# Designing a minibinder against Immunity protein 50

The target, Immunity protein 50 from Gilliamella apicola: MYWNELDGSFLLNKVFSNPVKINEIDIFDIRIDREGATVIITFDLIDELPDNPLPKWIKGYNRCRCGINCGCVSAIKIEGISTNMPAKIKIDKNDHYNEVSINGSTIYLYLKCTHIQFMGPSVYISN

The starting binder, 63 residues with two helices: MLTKEEIEEFESSMEELLEFFIEQVKKGNGEKQAKHVKKMIENLFEQFEDVEEMYEAEEEEEE

Co-folded model of the target and the binder:
């Protein structure tokens, strides 16, 4: 599955010349908002950078920040929160719900929701 | 300028959000979901604006 298949991938489709496979991420933030039963996960793509940047983006970027906004979350499990959370992410869609599975050396996250919207990408420099 | 395909992609995303919102209203969750749906709509418009800026920059290069 590709990030480009999610709702909200309009900008992603323009700043990457090729489809971006859903695979490895580095999690930065997990936000649970009981209002609307939403979970927002913010992460960097591992080994993927935009090759067709927006004019306003900083030159020389080496990080790509994205997110997913998960709506109507009915289940969530989280273990292994740490200051470094590289992981593999998998999104399974069926007719009634979506399952998000994140498995890293320390982090485990599972959630079940009815809608997922892709957020970003944006870019920055990290040294 | 946005292409016909890009406009259709935007319209499809908006239709999907509307269907999601209508389903929540039918379940009695409309008030709770309004803020969430607004945020998703704002994200789509922000992406559209960014792509328009990209096209504007391309036009300037041709001159």
């Amino acid at each position: 599955m590709y990030w480009n298949e999610l709702d909200g991938s309009f900008l992603l489709n323009k700043v990457f010349s090729n489809p971006v496979k859903i695979n490895e991420i580095d999690i930065f933030d997990i936000r649970i908002d009981r209002e609307g039963a939403t979970v927002i996960i913010t992460f960097d793509l591992i080994d993927e950078l935009p090759d067709n940047p927006l004019p306003k983006w900083i030159k020389g970027y080496n990080r790509c920040r994205c997110g997913i906004n998960c709506g109507c979350v009915s289940a969530i499990k989280i273990e292994g929160i740490s200051t470094n959370m590289p992981a593999k992410i998998k999104i399974d869609k069926n007719d009634h719900y979506n399952e998000v599975s994140i498995n890293g050396s320390t982090i485990y996250l599972y959630l079940k929701c009815t809608h997922i919207q892709f957020m970003g990408p944006s870019v920055y420099i990290s040294n | 300028m946005l292409t016909k395909e890009e406009i259709e992609e935007f319209e499809s995303s908006m239709e999907e959000l509307l269907e999601f919102f209508i389903e929540q209203v039918k379940k009695g969750n409309g008030e709770k979901q309004a803020k969430h749906v607004k945020k998703m709509i704002e994200n789509l418009f922000e992406q559209f604006e960014d792509v328009e800026e990209m096209y504007e920059a391309e036009e300037e290069e041709e001159e």

The target's site spans a helix carrying Phe10, Leu11 and Lys14, strands carrying Asp33, Asn69, His115 and Gln117, and a loop carrying Leu54, Pro55 and Lys56.

Structures and outcomes here are computed, not measured: each change is judged by how a structure prediction model rates the interface. Every trial alters the template, the best binder so far. Residues are the binder's unless marked as the target's.

## Trial 1: glutamine 33 to methionine, tyrosine 55 to methionine

What happens when methionines replace two hydrogen-bonding side chains on helix 2?

Prediction: The pair is tolerated, and the template stays. Hydrogen bonds to target Gly36 and Lys14 disappear, but Met33 still rests against target Gly36 and Cys72, suggesting that neither bond is essential here.

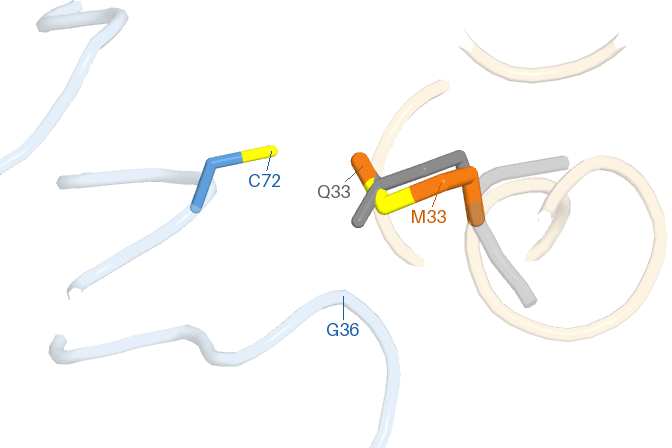
Glutamine 33 to methionine beside target Gly36 and Cys72, with the old side chain gray, the new orange and the target blue. The close-ups each come from a single predicted structure, whose polar contacts are dashed; only those that persist from model to model count as bonds in the text.

## Trial 2: leucine 17 to lysine, phenylalanine 20 to leucine, aspartate 50 to glutamate, methionine 54 to alanine

How do two substitutions on each helix fare?

Prediction: The variant ranks lower. Lys17 trades packing against target His115 for a salt bridge to target Asp7, while Glu50 gives up the bridge to target Lys56. The smaller Leu20 and Ala54 lose target Cys72 and Pro55 respectively, so lost packing may outweigh the gains.

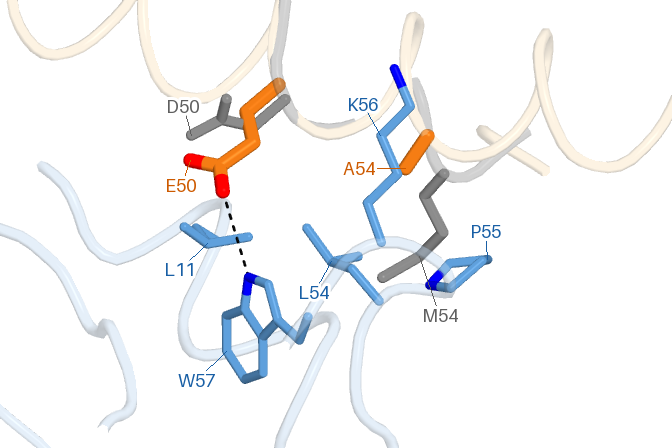
Methionine 54 to alanine and aspartate 50 to glutamate near target Pro55, Lys56 and Trp57, with the old binder laid onto the new pose.

## Trial 3: methionine 40 to leucine, asparagine 43 to glutamate

Does the middle of helix 2 suit a branched hydrophobe and an acid?

Prediction: The pair is advantageous and enters the template. Leu40 keeps target Asn69 and Gln117 and exchanges target His115 for Met119. Asn43's hydrogen bonds to target Gln117 and Phe118 give way as Glu43 reaches target Met119 and the backbone of Gly120. That longer reach may help, though neither substitution is tested alone.

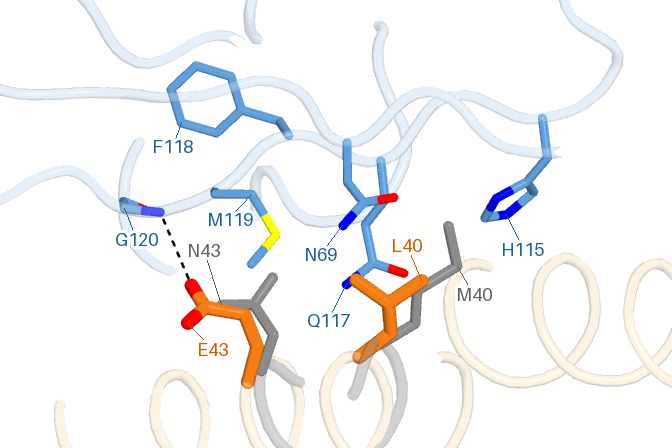
Methionine 40 to leucine and asparagine 43 to glutamate near target Gln117, Met119 and Gly120.

## Trial 4: leucine 17 to isoleucine, methionine 54 to leucine, tyrosine 55 to asparagine

What follows from reshaping two hydrophobes and removing a ring?

Prediction: The ranking is about level, so the template stays. Ile17 settles against target Gln117, Leu54 loses methionine's contacts with target Asn52 and Pro55, and Asn55 preserves the hydrogen bond to target Lys14. Gains and losses may cancel.

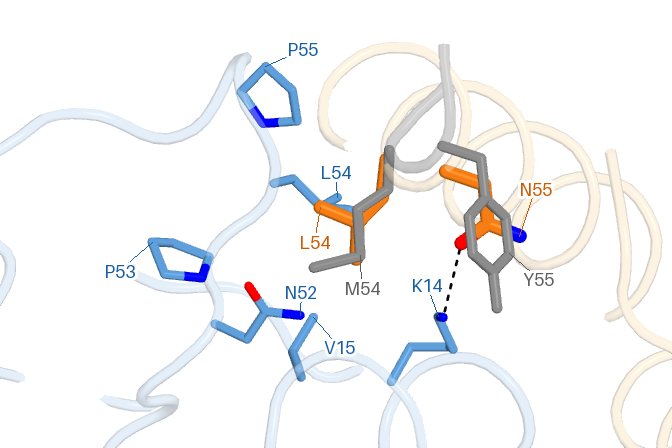
Methionine 54 to leucine and tyrosine 55 to asparagine near target Lys14 and Leu54.

## Trial 5: serine 12 to glycine, aspartate 50 to proline, methionine 54 to phenylalanine

How do the helices respond to glycine, proline and a new ring?

Prediction: The set is severely damaging. The binder cannot be placed reliably, so its new contacts are unknown. Proline cannot reproduce Asp50's salt bridge to target Lys56, and both proline and glycine tend to destabilize helices, which may explain the drop.

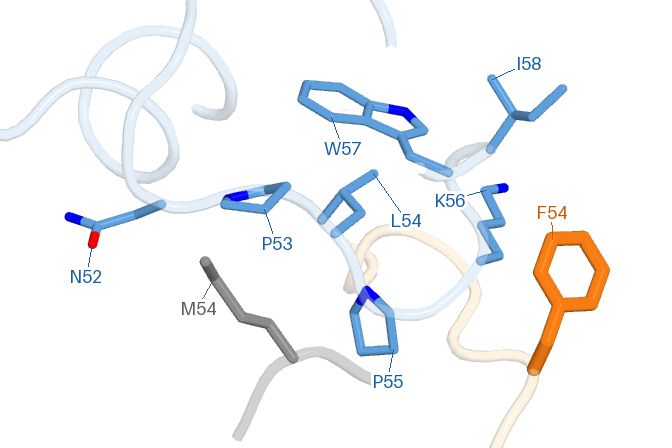
Methionine 54 to phenylalanine near target Leu54 and Pro55, with the variant laid onto the template's pose.

## Trial 6: glutamine 24 to glutamate, leucine 44 to alanine

What comes of adding an acid to helix 1 and trimming a side chain on helix 2?

Prediction: Modelled binding is weaker. Glu24 makes fuller contact with target Cys72, but Ala44 cannot reach target Gln117 as leucine does. Losing that nonpolar bulk is a plausible cause.

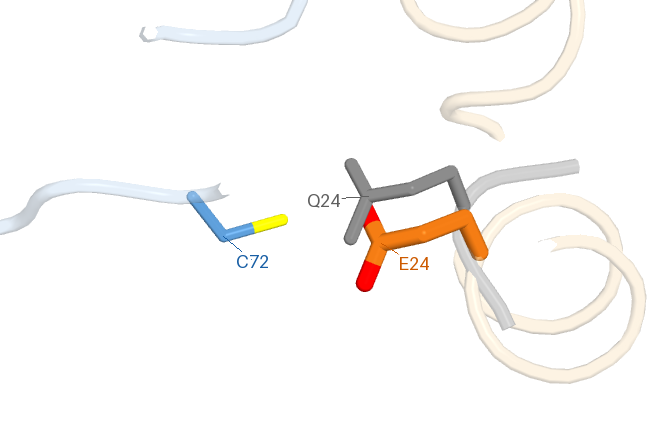
Glutamine 24 to glutamate beside target Cys72.

## Trial 7: glutamate 6 to phenylalanine, phenylalanine 20 to leucine, valine 51 to glutamine

What if the hydrophobic side chains are redistributed?

Prediction: The variant ranks far lower, and its placement is uncertain. In the template, Glu6 pairs with target Lys14, Phe20 covers target Gly71, Cys72 and His115, and Val51 nestles against target Phe10 and Leu11. Losing the charge, the ring or the compact hydrophobe could each contribute.

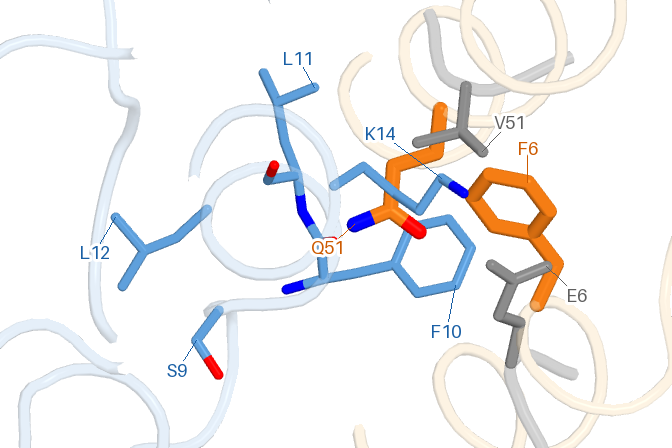
Valine 51 to glutamine and glutamate 6 to phenylalanine near target Phe10 and Lys14, with the variant laid onto the template's pose.

## Trial 8: glutamate 6 to proline, glutamate 9 to serine, leucine 40 to methionine, glutamate 53 to lysine

What happens when three acids go and methionine returns?

Prediction: The design is inferior by the score. Pro6 loses the salt bridge to target Lys14, Ser9 the hydrogen bond to target Asn13, and Met40 the contact with target Met119. Gln47 also releases the backbone of target Phe10 and Leu11, suggesting a looser hold on the target's helix.

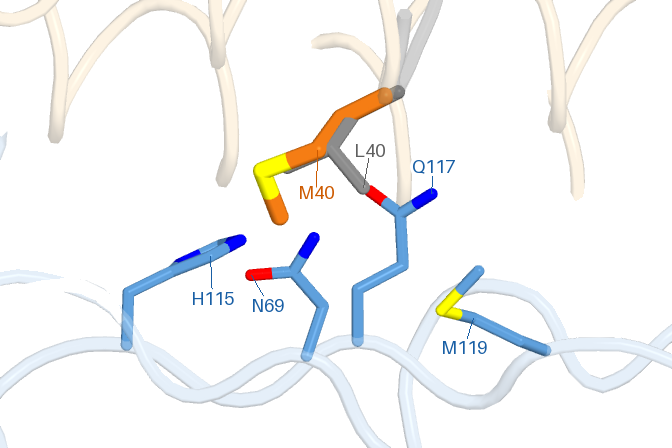
Leucine 40 to methionine near target Asn69, Gln117 and Met119.

## Trial 9: glutamate 6 to aspartate, histidine 36 to tyrosine, lysine 39 to glutamine, glutamate 61 to alanine

How do a shorter acid, a larger ring and two neutralized charges fare?

Prediction: The design is expected to bind more tightly and becomes the template. Where His36 only grazes target Thr38, Tyr36 lies across target Thr38, Asn69, Cys70, Gly71 and His115, hydrogen bonding to target His115 and the backbone of target Asn69 and Gly71. A broad ring with a hydroxyl seems well suited to these strands. It is the likeliest contributor, though not isolated: Asp6 keeps glutamate's contacts, and positions 39 and 61 make no lasting ones.

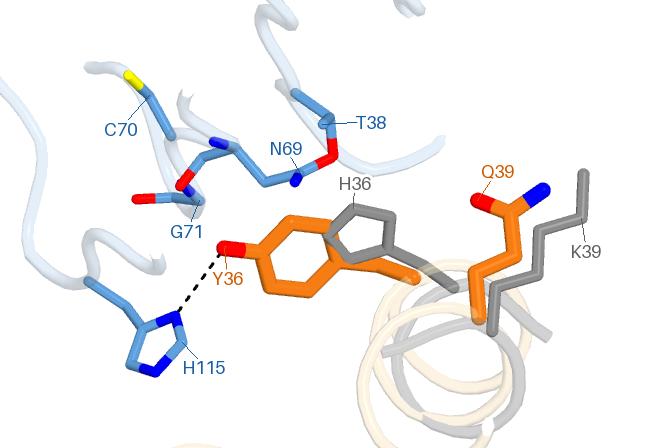
Histidine 36 to tyrosine and lysine 39 to glutamine, with target Asn69, Gly71 and His115.

## Trial 10: glutamate 15 to asparagine, glutamate 16 to alanine, methionine 54 to leucine

What does less charge on helix 1 do alongside another leucine on helix 2?

Prediction: The variant ranks higher, and all three substitutions carry forward. Ala16 removes a negative charge beside target Asp7, probably easing repulsion. Leu54 keeps contact with the target's own Leu54 and adds target Lys14, while position 15 stays off the interface.

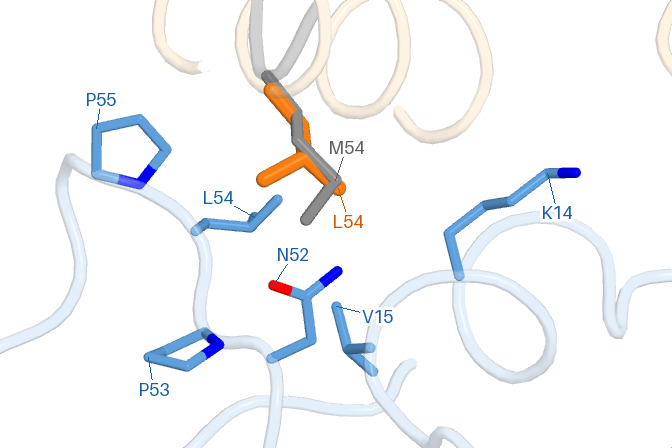
Methionine 54 to leucine near target Lys14 and Leu54.

## Trial 11: glutamine 47 to lysine, phenylalanine 48 to leucine, alanine 57 to glycine

Does helix 2 suit another positive charge and two smaller residues?

Prediction: Computed binding is much weaker. Gln47 hydrogen bonds to the backbone of target Gly8, Phe10, Leu11 and Gly120; Lys47 bonds only to target Gly8 and Phe118, despite packing more widely. An amide both donates and accepts hydrogen bonds, whereas lysine's amine only donates, which may be decisive. Leu48 retains target Phe10, while Gly57 nearly loses target Pro55.

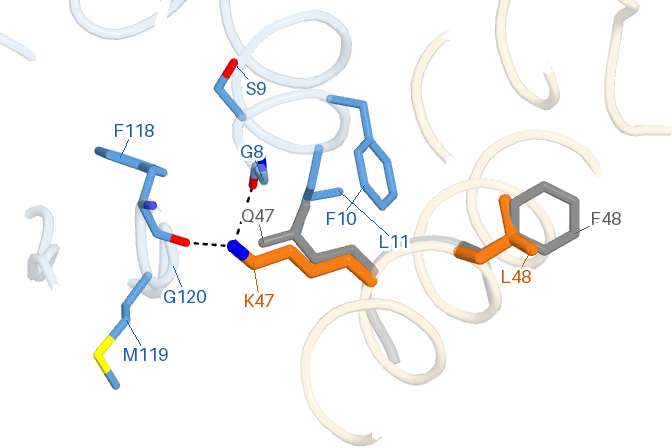
Glutamine 47 to lysine and phenylalanine 48 to leucine near target Gly8, Phe10, Leu11 and Gly120.

## Trial 12: isoleucine 22 to arginine, phenylalanine 48 to lysine, glutamate 58 to lysine

What do three basic side chains bring?

Prediction: The design is superior by the score and becomes the template. Lys48 only brushes target Phe10, which Phe48 leans against, and neither Arg22 nor Lys58 holds a target contact. The contacts do not explain the gain.

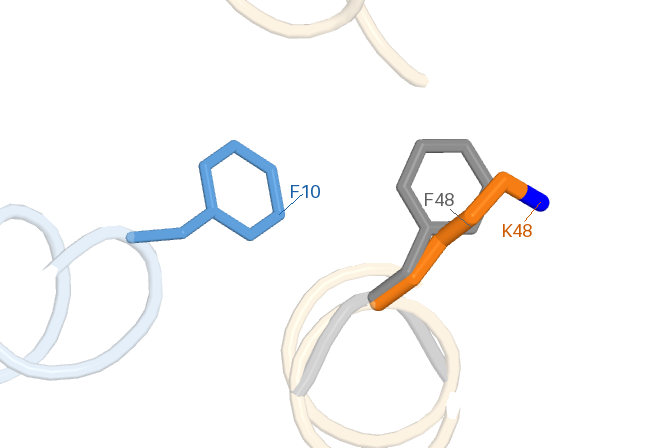
Phenylalanine 48 to lysine beside target Phe10.

## Trial 13: glutamate 9 to glutamine, leucine 17 to phenylalanine, lysine 35 to leucine

How does a more hydrophobic binder with fewer charges compare?

Prediction: The combination is strongly damaging. Gln9 keeps target Phe10 and Asn13, and position 17 remains peripheral. Leu35, however, loses the salt bridge to target Asp33, and Tyr36 loses its hydrogen bond to target Asn69, so the cost may arise along the target's strands.

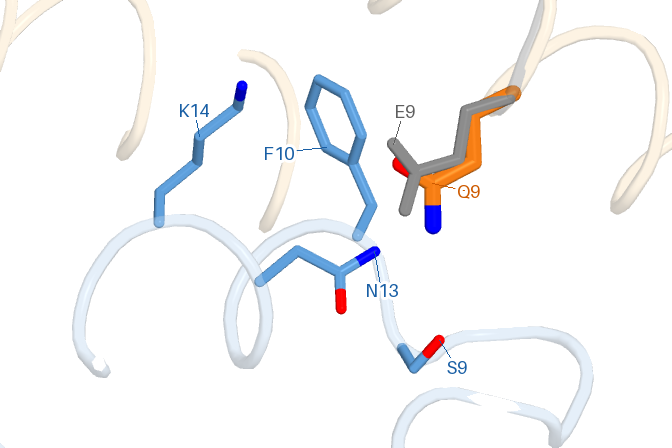
Glutamate 9 to glutamine near target Phe10 and Asn13.

## Trial 14: glutamine 24 to methionine, glutamine 33 to arginine, tyrosine 36 to arginine, alanine 57 to isoleucine

What is the effect of two arginines and two hydrophobes?

Prediction: The variant is expected to bind far more weakly. Arg36 takes over Lys35's salt bridge to target Asp33 but abandons tyrosine's whole network, probably the main loss. Arg33 also drops the hydrogen bond to target Gly36, and Met24 withdraws from target Cys72.

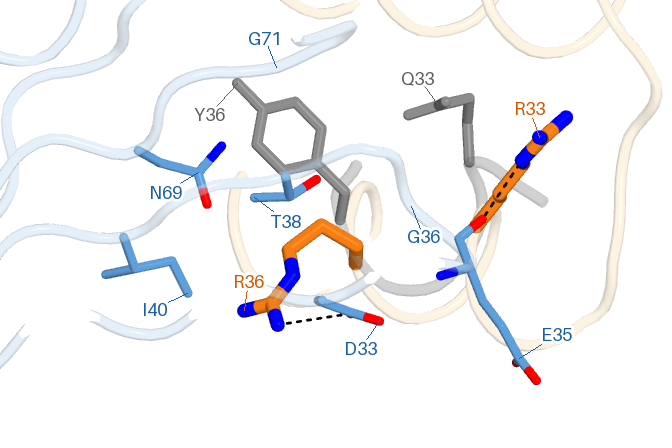
Tyrosine 36 to arginine and glutamine 33 to arginine near target Asp33, Glu35 and Gly36.

## Trial 15: methionine 1 to glycine, leucine 17 to isoleucine, lysine 27 to leucine

Do these substitutions at the N-terminus and on helix 1 matter?

Prediction: The variant ranks lower. Positions 1 and 27 stay off the target, and Ile17 meets target Gln117, as in the tolerated trial 4. The cost may be indirect: Lys35 loses its bridge to target Asp33, and Tyr36 its packing against target His115.

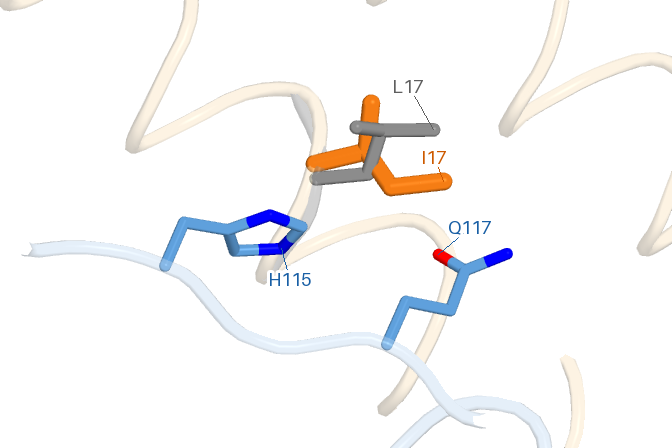
Leucine 17 to isoleucine near target His115 and Gln117.

## Trial 16: leucine 17 to isoleucine, glutamate 31 to alanine, glutamine 33 to isoleucine, glutamate 53 to threonine

How does the same isoleucine fare in different company?

Prediction: The set is damaging. Ile17 again meets target Gln117, but Ile33 loses the hydrogen bond to target Gly36 and, unlike methionine in trial 1, most of the packing too. Ser13 also releases target Asp7 and Gly8. Either loss could matter, whereas the replaced glutamates make only glancing contacts.

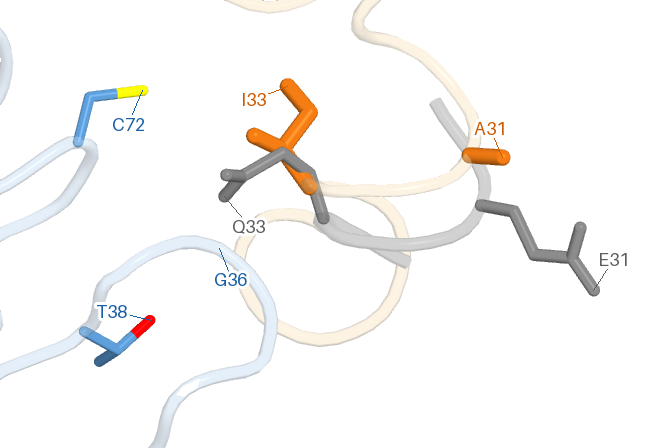
Glutamine 33 to isoleucine and glutamate 31 to alanine, with target Gly36 and Cys72.

## Trial 17: leucine 2 to valine, glutamate 9 to tyrosine, phenylalanine 20 to tyrosine, tyrosine 36 to aspartate

What if helix 1 gains tyrosines while helix 2 trades one for an acid?

Prediction: The design is far inferior by the score. Asp36 hydrogen bonds to target Thr38 but forfeits the ring's packing and brings like charge near target Asp33. Tyr9 loses the hydrogen bond to target Asn13, and Val2 scarcely reaches target Phe10. A new bond from Tyr20 to the backbone of target Cys72 apparently cannot compensate.

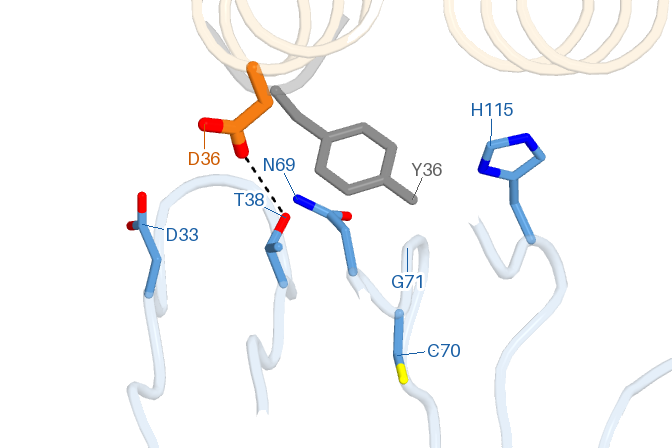
Tyrosine 36 to aspartate near target Asp33, Thr38 and His115.

## What does this target want from a binder?

The best design comes from trial 12, carries the substitutions of trials 3, 9, 10 and 12, and ranks far higher than the start, with a confidently predicted interface.

Its sequence: MLTKEDIEEFESSMNALLEFFREQVKKGNGEKQAKYVKQLIEELFEQKEDVEELYEAKEEAEE

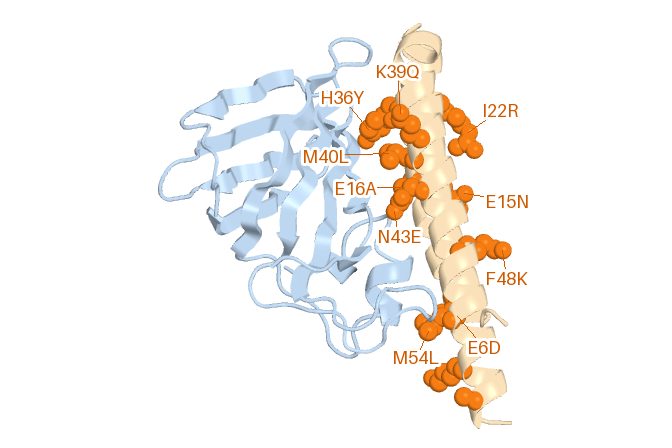
The final complex, with the target pale blue, the binder pale orange and side chains that differ from the start as orange spheres.

Because the substitutions come in groups, each position's role is an inference. Over the target's strands, the predictions favor tyrosine at 36 for packing and hydrogen bonding, supported by nonpolar Phe20, Leu40 and Leu44. Around them, Lys35 pairs with target Asp33, while Gln33 and Glu43 bond to the target's backbone.

At the target's helix, they favor an amide at 47 for backbone hydrogen bonds, a compact hydrophobe at 51 and an acid at 6 facing target Lys14. Asp50, Leu54 and Ala57 meet the target's loop from Leu54 to Lys56.

The predictions disfavor acids beside target Asp7 or Asp33, charged replacements at 36 or 47, smaller side chains at 20 or 44, and new prolines or glycines within the helices.